The target is a DUF1642 domain-containing protein from Companilactobacillus: MKYKLKLDYTADELKELKELSKVCASPMTAVWLVVDSENDDDMFIKLQAKYNAIEHEDEFNFMADINNVVMGTAIFPEKEYVVHDKVTDQYIYYSIKRIGLFWGQSGAKIPYKNTKKWWLSINPAYEPMLVEADNEEY

The starting design is a 74-residue minibinder: SKLTEAILSVDLEGDVGKLMNYVKNQEQQILALLFYVKFKKIKKVKDPEERERRLKELKEEFAKKVKESEERNQ

The predicted pose of the binder on its target:
């Protein structure tokens, strides 16, 4: 049975979760690597910071996510993209007023984000213009 | 249940990983992982009396959580 990750993670935290599954065969080892790291040698600093920042009510779900990642039963979220035309330096935005997508200059608003599959379902020509949303300033 | 009895029997020198032998479902497995994490932090407490106090509280808390989980899943 496969399970979506229960908490929300940054791109860096997702990278560490994937690395955790490569390094550990056991959920017990994995939770200890995340939780008990005390110094600058930590390979899992972003996950450790997340554990220290989450609320008590989220602890169970965090442990469930680590368990499921290590057991190979986790479903990772799909990456999201914005559309950037490098020639015009424009992005695609969403307008609530017009209920639709439009091209605009950078800095006007936050560009619209969606999965690659979704963007290509709208227009396959977007493919060379897709930029990953989580690691970019606009 | 055997997991509840095992939790209440934990001491500071025991092998807490043995709790995994008694988990019967994913929820119990996650509870055991969370208990393990908190147990390892308690072992780092330097004052022996404070360590035992915290361990007793942890055991009571998680025995209750396991019993409540079992009642939901009857």

The site is largely helical. Target residues Met28, Val31, Trp32, Val35, Tyr51, Phe60 and Met63 offer a mostly hydrophobic surface, accompanied by acidic Asp36, Glu38 and Glu59 and polar Asn67 and Asn68. The binder meets it mainly through helix 3, with a small contribution from helix 2.

Each step makes a change to the incumbent, the best design so far, and is compared with it. All structures and binding outcomes here are computed predictions that only experiments could confirm.

## Step 1: Gly17

What does G17A do in the binder's helix 2? It ranks about the same, so glycine stays. Glycine only grazes target Met28, whereas alanine rests its methyl group against it, but the added contact brings no clear benefit.

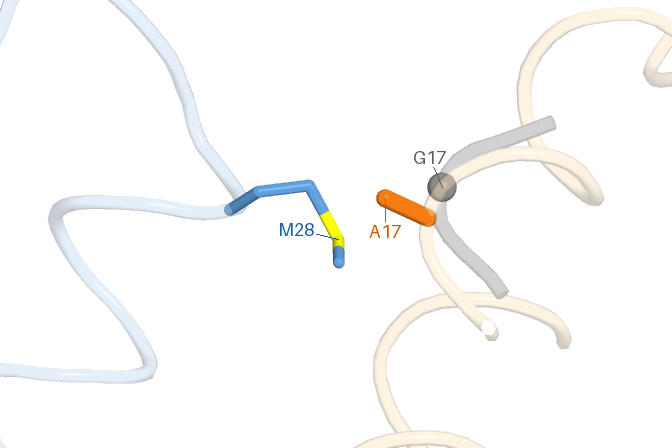
G17A beside target Met28, with the old side chain in gray, the new one in orange and the target in blue. Dashes in these pictures mark polar contacts in a single prediction; the description keeps to bonds found in a majority of the models.

## Step 2: Lys40

How does K40L, in helix 3, fare? The design ranks better and becomes the incumbent. Both side chains lie against target Trp32, so the partner is unchanged. Leucine probably suits that aromatic ring because it offers a branched hydrocarbon surface with no charge to keep hydrated.

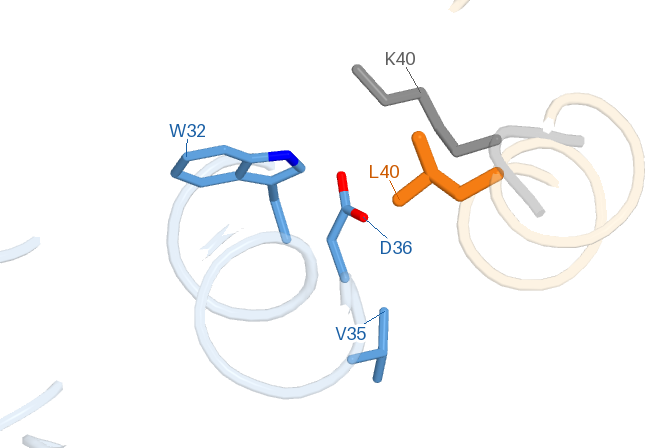
K40L with target Trp32, Val35 and Asp36.

## Step 3: Tyr36

What happens with Y36K, one turn back along the helix? It ranks far worse and is dropped. Tyrosine spans target Met28, Val31 and Trp32, while lysine reaches only Met28, touching it and hydrogen bonding to its backbone. That bond apparently cannot replace a broad ring over a hydrophobic patch.

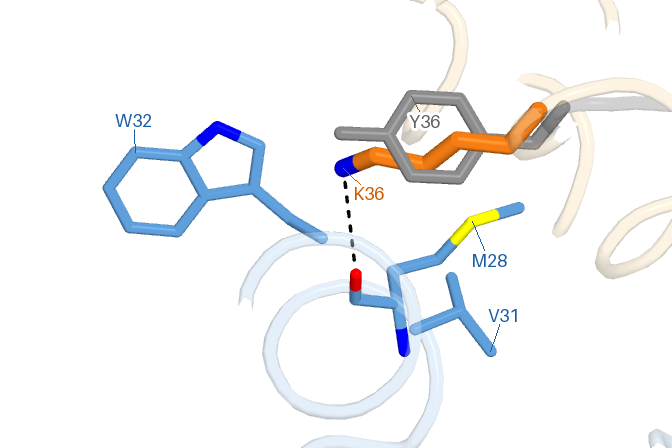
Y36K with target Met28, Val31 and Trp32.

## Step 4: Leu40

How does an aromatic ring, introduced by L40Y, compare? This variant ranks worse, and leucine stays. Tyrosine still meets target Trp32, but the binder's Tyr36 loses contact with target Val31. The bulkier side chain may disturb its neighbour on the same face of the helix.

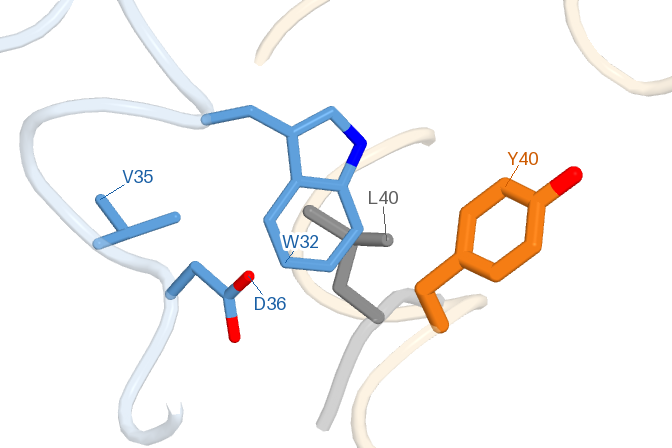
L40Y near target Trp32, Val35 and Asp36.

## Step 5: Ile30

What follows when I30M exchanges one hydrophobic residue for another? The design ranks far worse, so isoleucine is kept. From helix 3, Ile30 sits against target Phe60, Met63 and Ala64. With methionine, the prediction gives no reliable binding arrangement, so there are no new contacts to interpret. Isoleucine's compact, branched shape may fit where a longer, flexible chain does not.

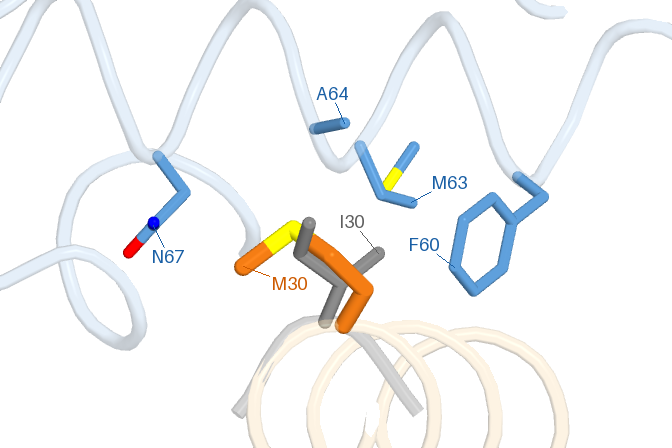
I30M with target Phe60, Met63, Ala64 and Asn67.

## Step 6: Tyr36

Where does Y36V, a small hydrophobic replacement, stand? It ranks far worse and is set aside. Of tyrosine's target partners, valine keeps Met28 but loses Val31 and Trp32, and the binder's Val37 also comes away from Val31. Together with the lysine result, this suggests that the patch needs broad coverage, which a lack of charge alone does not supply.

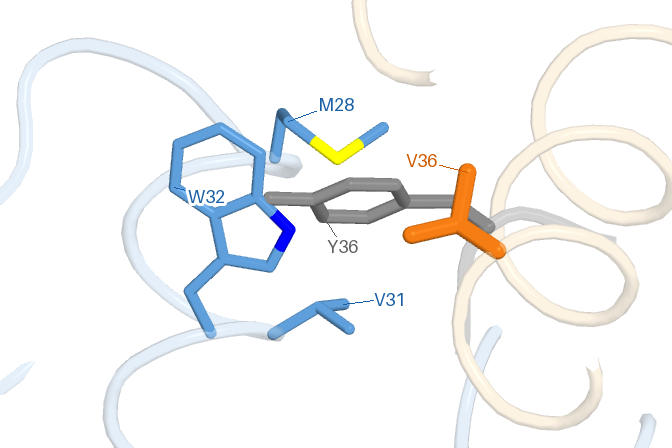
Y36V beside target Met28, Val31 and Trp32.

## Step 7: Gln26

What is the effect of Q26M, early in helix 3? The ranking hardly moves, and glutamine remains. Methionine preserves the packing against target Tyr3 but gives up glutamine's hydrogen bonds to Tyr3 and Asn68. Those bonds may add little, perhaps because water can satisfy the same groups.

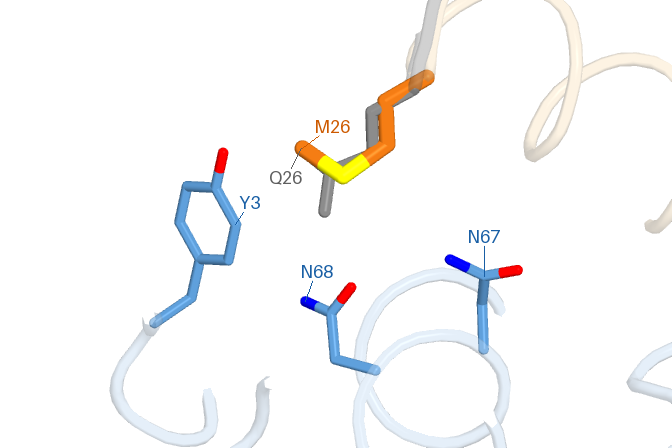
Q26M with target Tyr3, Asn67 and Asn68.

## Step 8: Tyr36

What does removing a hydroxyl group through Y36F do? The variant ranks about level with the incumbent, which keeps tyrosine. Phenylalanine covers the same target residues, Met28, Val31 and Trp32. Set beside lysine and valine, it points to the aromatic ring as the useful part.

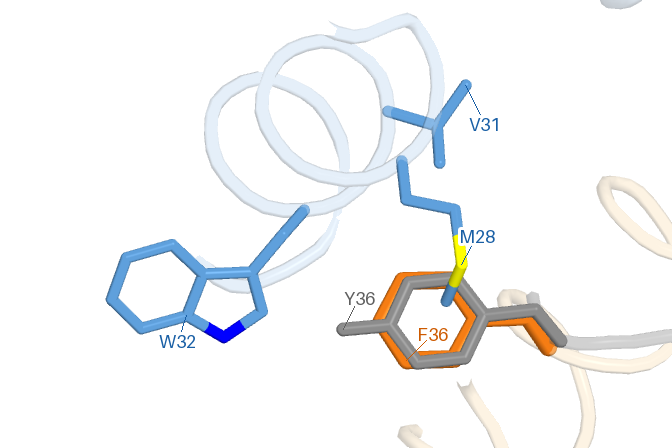
Y36F alongside target Met28, Val31 and Trp32.

## Step 9: Gln26

How does the design respond to the negative charge of Q26E? It ranks much as before, and the change is not kept. Glutamate retains the hydrogen bond to target Asn68 but neither bonds to nor touches Tyr3. With amide, acidic and hydrophobic side chains faring alike, this position appears permissive.

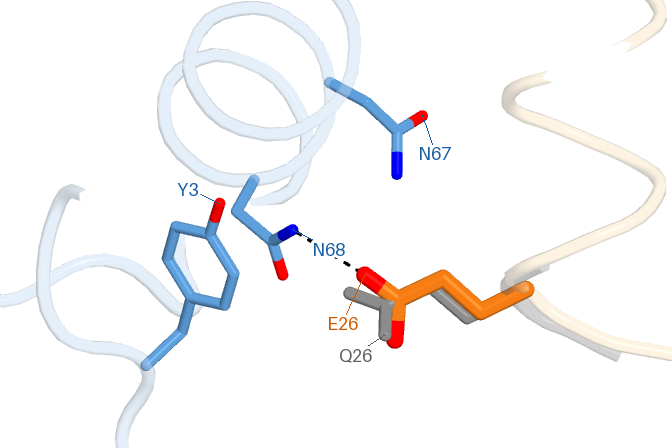
Q26E near target Tyr3, Asn67 and Asn68.

## Step 10: Val37

What comes of V37A, which shortens a side chain in helix 3? It ranks better and joins Leu40 in the incumbent. Valine touches target Val31, Val35, Tyr51 and Met63, while alanine touches only Met63. However, the binder's Leu40 and Lys41 now both reach target Val35, and Lys41 gains a hydrogen bond to target Asn52. The smaller residue plausibly lets the next turn of the helix settle against the target.

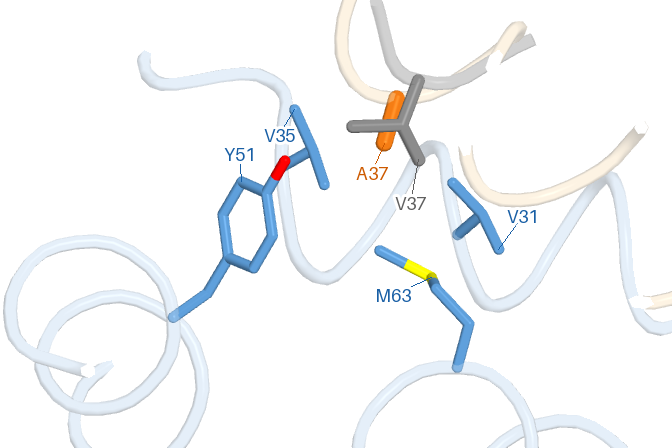
V37A with target Val31, Val35, Tyr51 and Met63.

## Step 11: Met20

How does M20W, a large aromatic substitution in helix 2, compare? It ranks about the same, leaving methionine in place. Either residue leans on target Met28, and with tryptophan the binder's Ile30 also contacts target Asn67. Neither the extra bulk nor that contact yields a clear advantage.

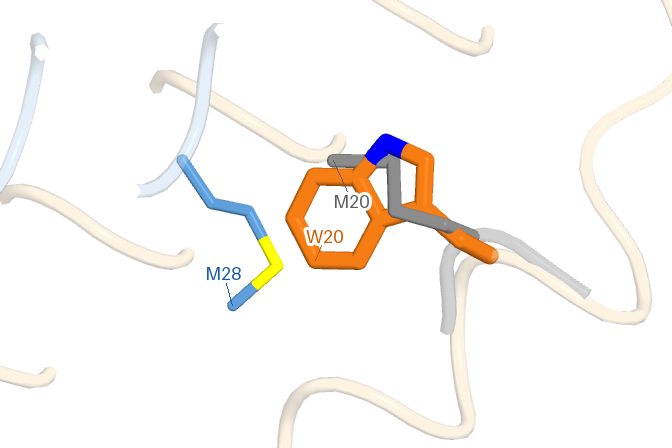
M20W beside target Met28.

## Step 12: Lys44

What does K44R do farther along helix 3? The rank is essentially unchanged, so lysine stays. Both residues form salt bridges with Asp36 and Glu38 in a target loop, and arginine adds some packing against Glu38. Their shared positive charge is probably what suits this acidic spot.

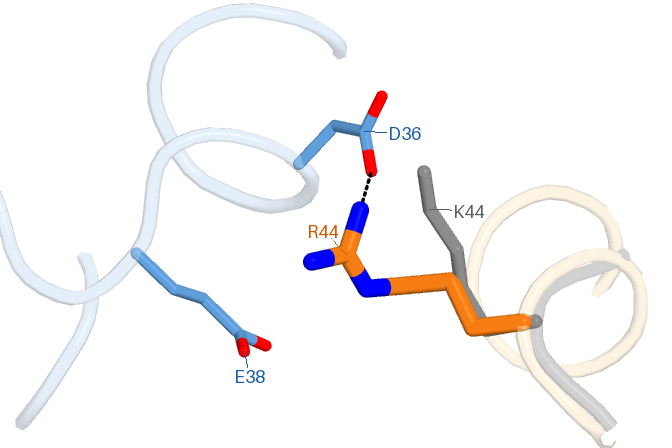
K44R with target Asp36 and Glu38.

## Step 13: Ala37

How does A37P fare in helix 3? It ranks far worse, and alanine is retained. Proline trades target Met63 for Val31, Val35 and Tyr51. Meanwhile, binder Tyr36 loses target Val31, and binder Leu40 loses target Trp32 and Val35. Like valine, proline takes more room than alanine. It also lacks the backbone NH needed for a helical hydrogen bond, so it may distort the helix and displace its neighbours.

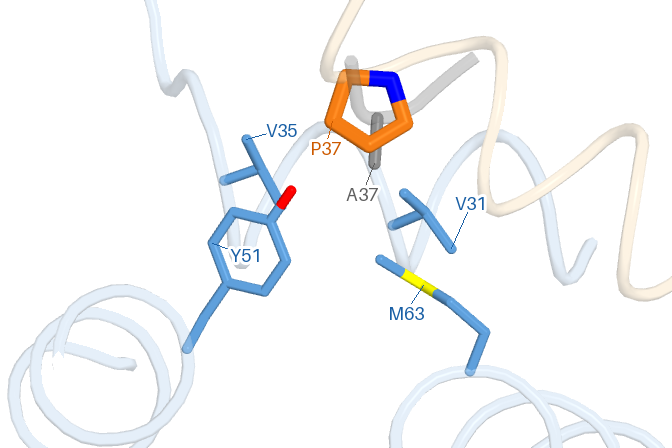
A37P near target Val31, Val35, Tyr51 and Met63.

## Step 14: Gly17

What happens when G17I puts a branched side chain on helix 2? The two designs rank about equally, and glycine stays. Despite its size, isoleucine only brushes target Met28, as glycine does. This agrees with the alanine result in suggesting a peripheral position.

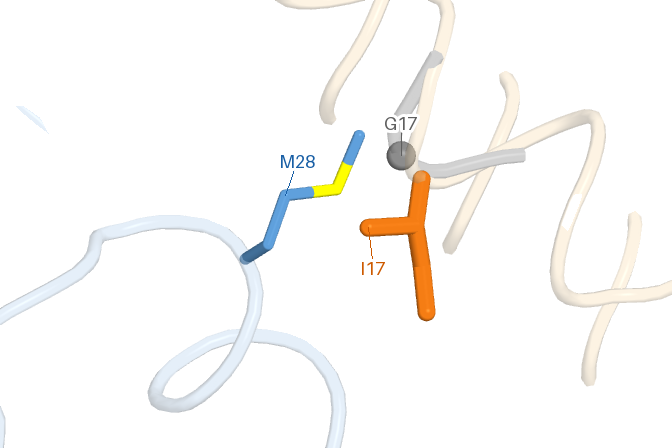
G17I beside target Met28.

## Step 15: Lys18

What is the result of K18G, next door in helix 2? It ranks on a par with the incumbent and is not adopted. Neither lysine nor glycine makes a lasting contact with the target, which probably explains the indifference.

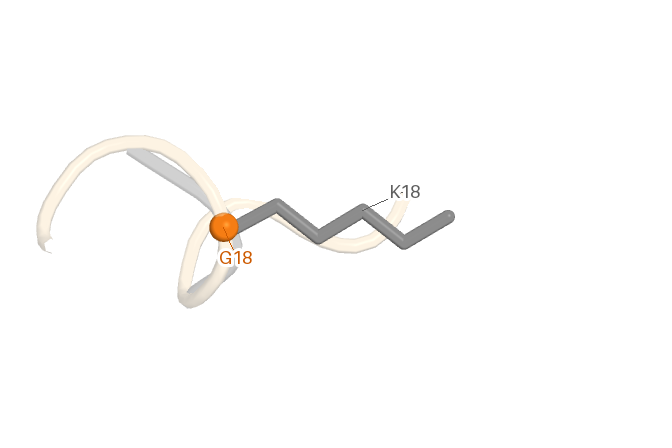
K18G, with no target residue near enough to be drawn.

## Step 16: Lys38

How does K38R, in helix 3, compare? It ranks about the same, so lysine remains. Arginine keeps the salt bridge to target Glu59 and adds a hydrogen bond to target His56. Elsewhere, target Phe60 gains contact with binder Leu34 and loses it with binder Glu27. The conserved charge pair may matter more than these rearrangements.

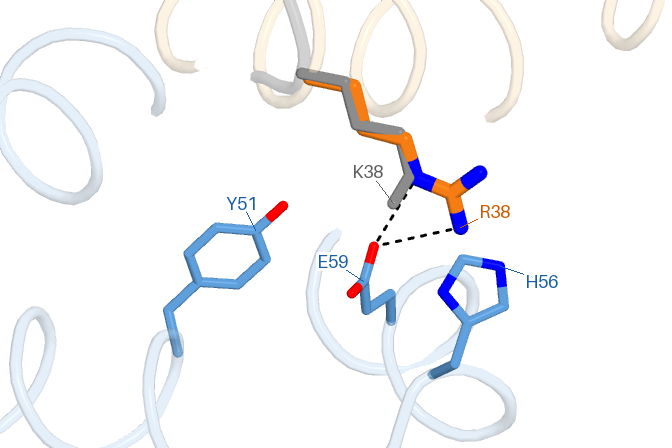
K38R with target Tyr51, His56 and Glu59.

## The resulting design

The best design of the series carries K40L+V37A. It ranks far better than the start, and its interface is predicted with confidence.

Its sequence is: SKLTEAILSVDLEGDVGKLMNYVKNQEQQILALLFYAKFLKIKKVKDPEERERRLKELKEEFAKKVKESEERNQ

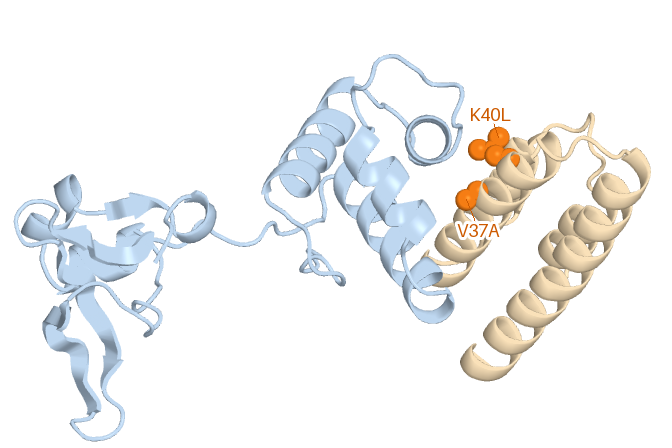
The whole final complex, with the target in pale blue, the binder in pale orange and the K40L+V37A side chains as orange spheres.

## What this target wants

The predictions favor a binder helix with a closely fitted hydrophobic face. They prefer isoleucine at position 30 against target Phe60, Met63 and Ala64, and an aromatic ring at 36, tyrosine or phenylalanine, across target Met28, Val31 and Trp32. Small alanine does best at 37, as does leucine at 40 against target Trp32 and Val35. The binder's Leu31, Leu33 and Leu34 complete this face, although no step tests them.

Around that core, the modelled interface pairs positive binder residues with target acids: position 38 with Glu59, and 44 with Asp36 and Glu38. Lysine and arginine serve about equally. Binder Gln29 and Lys41, both untested, hydrogen bond to target Asn67 and Asn52 respectively, while binder positions 17, 18, 20 and 26 tolerate the changes tried.

The predictions argue against methionine at 30, lysine or valine in place of the ring at 36, valine and especially proline at 37, and lysine or tyrosine at 40. They favor side chains that fit while leaving their neighbours room to reach the target.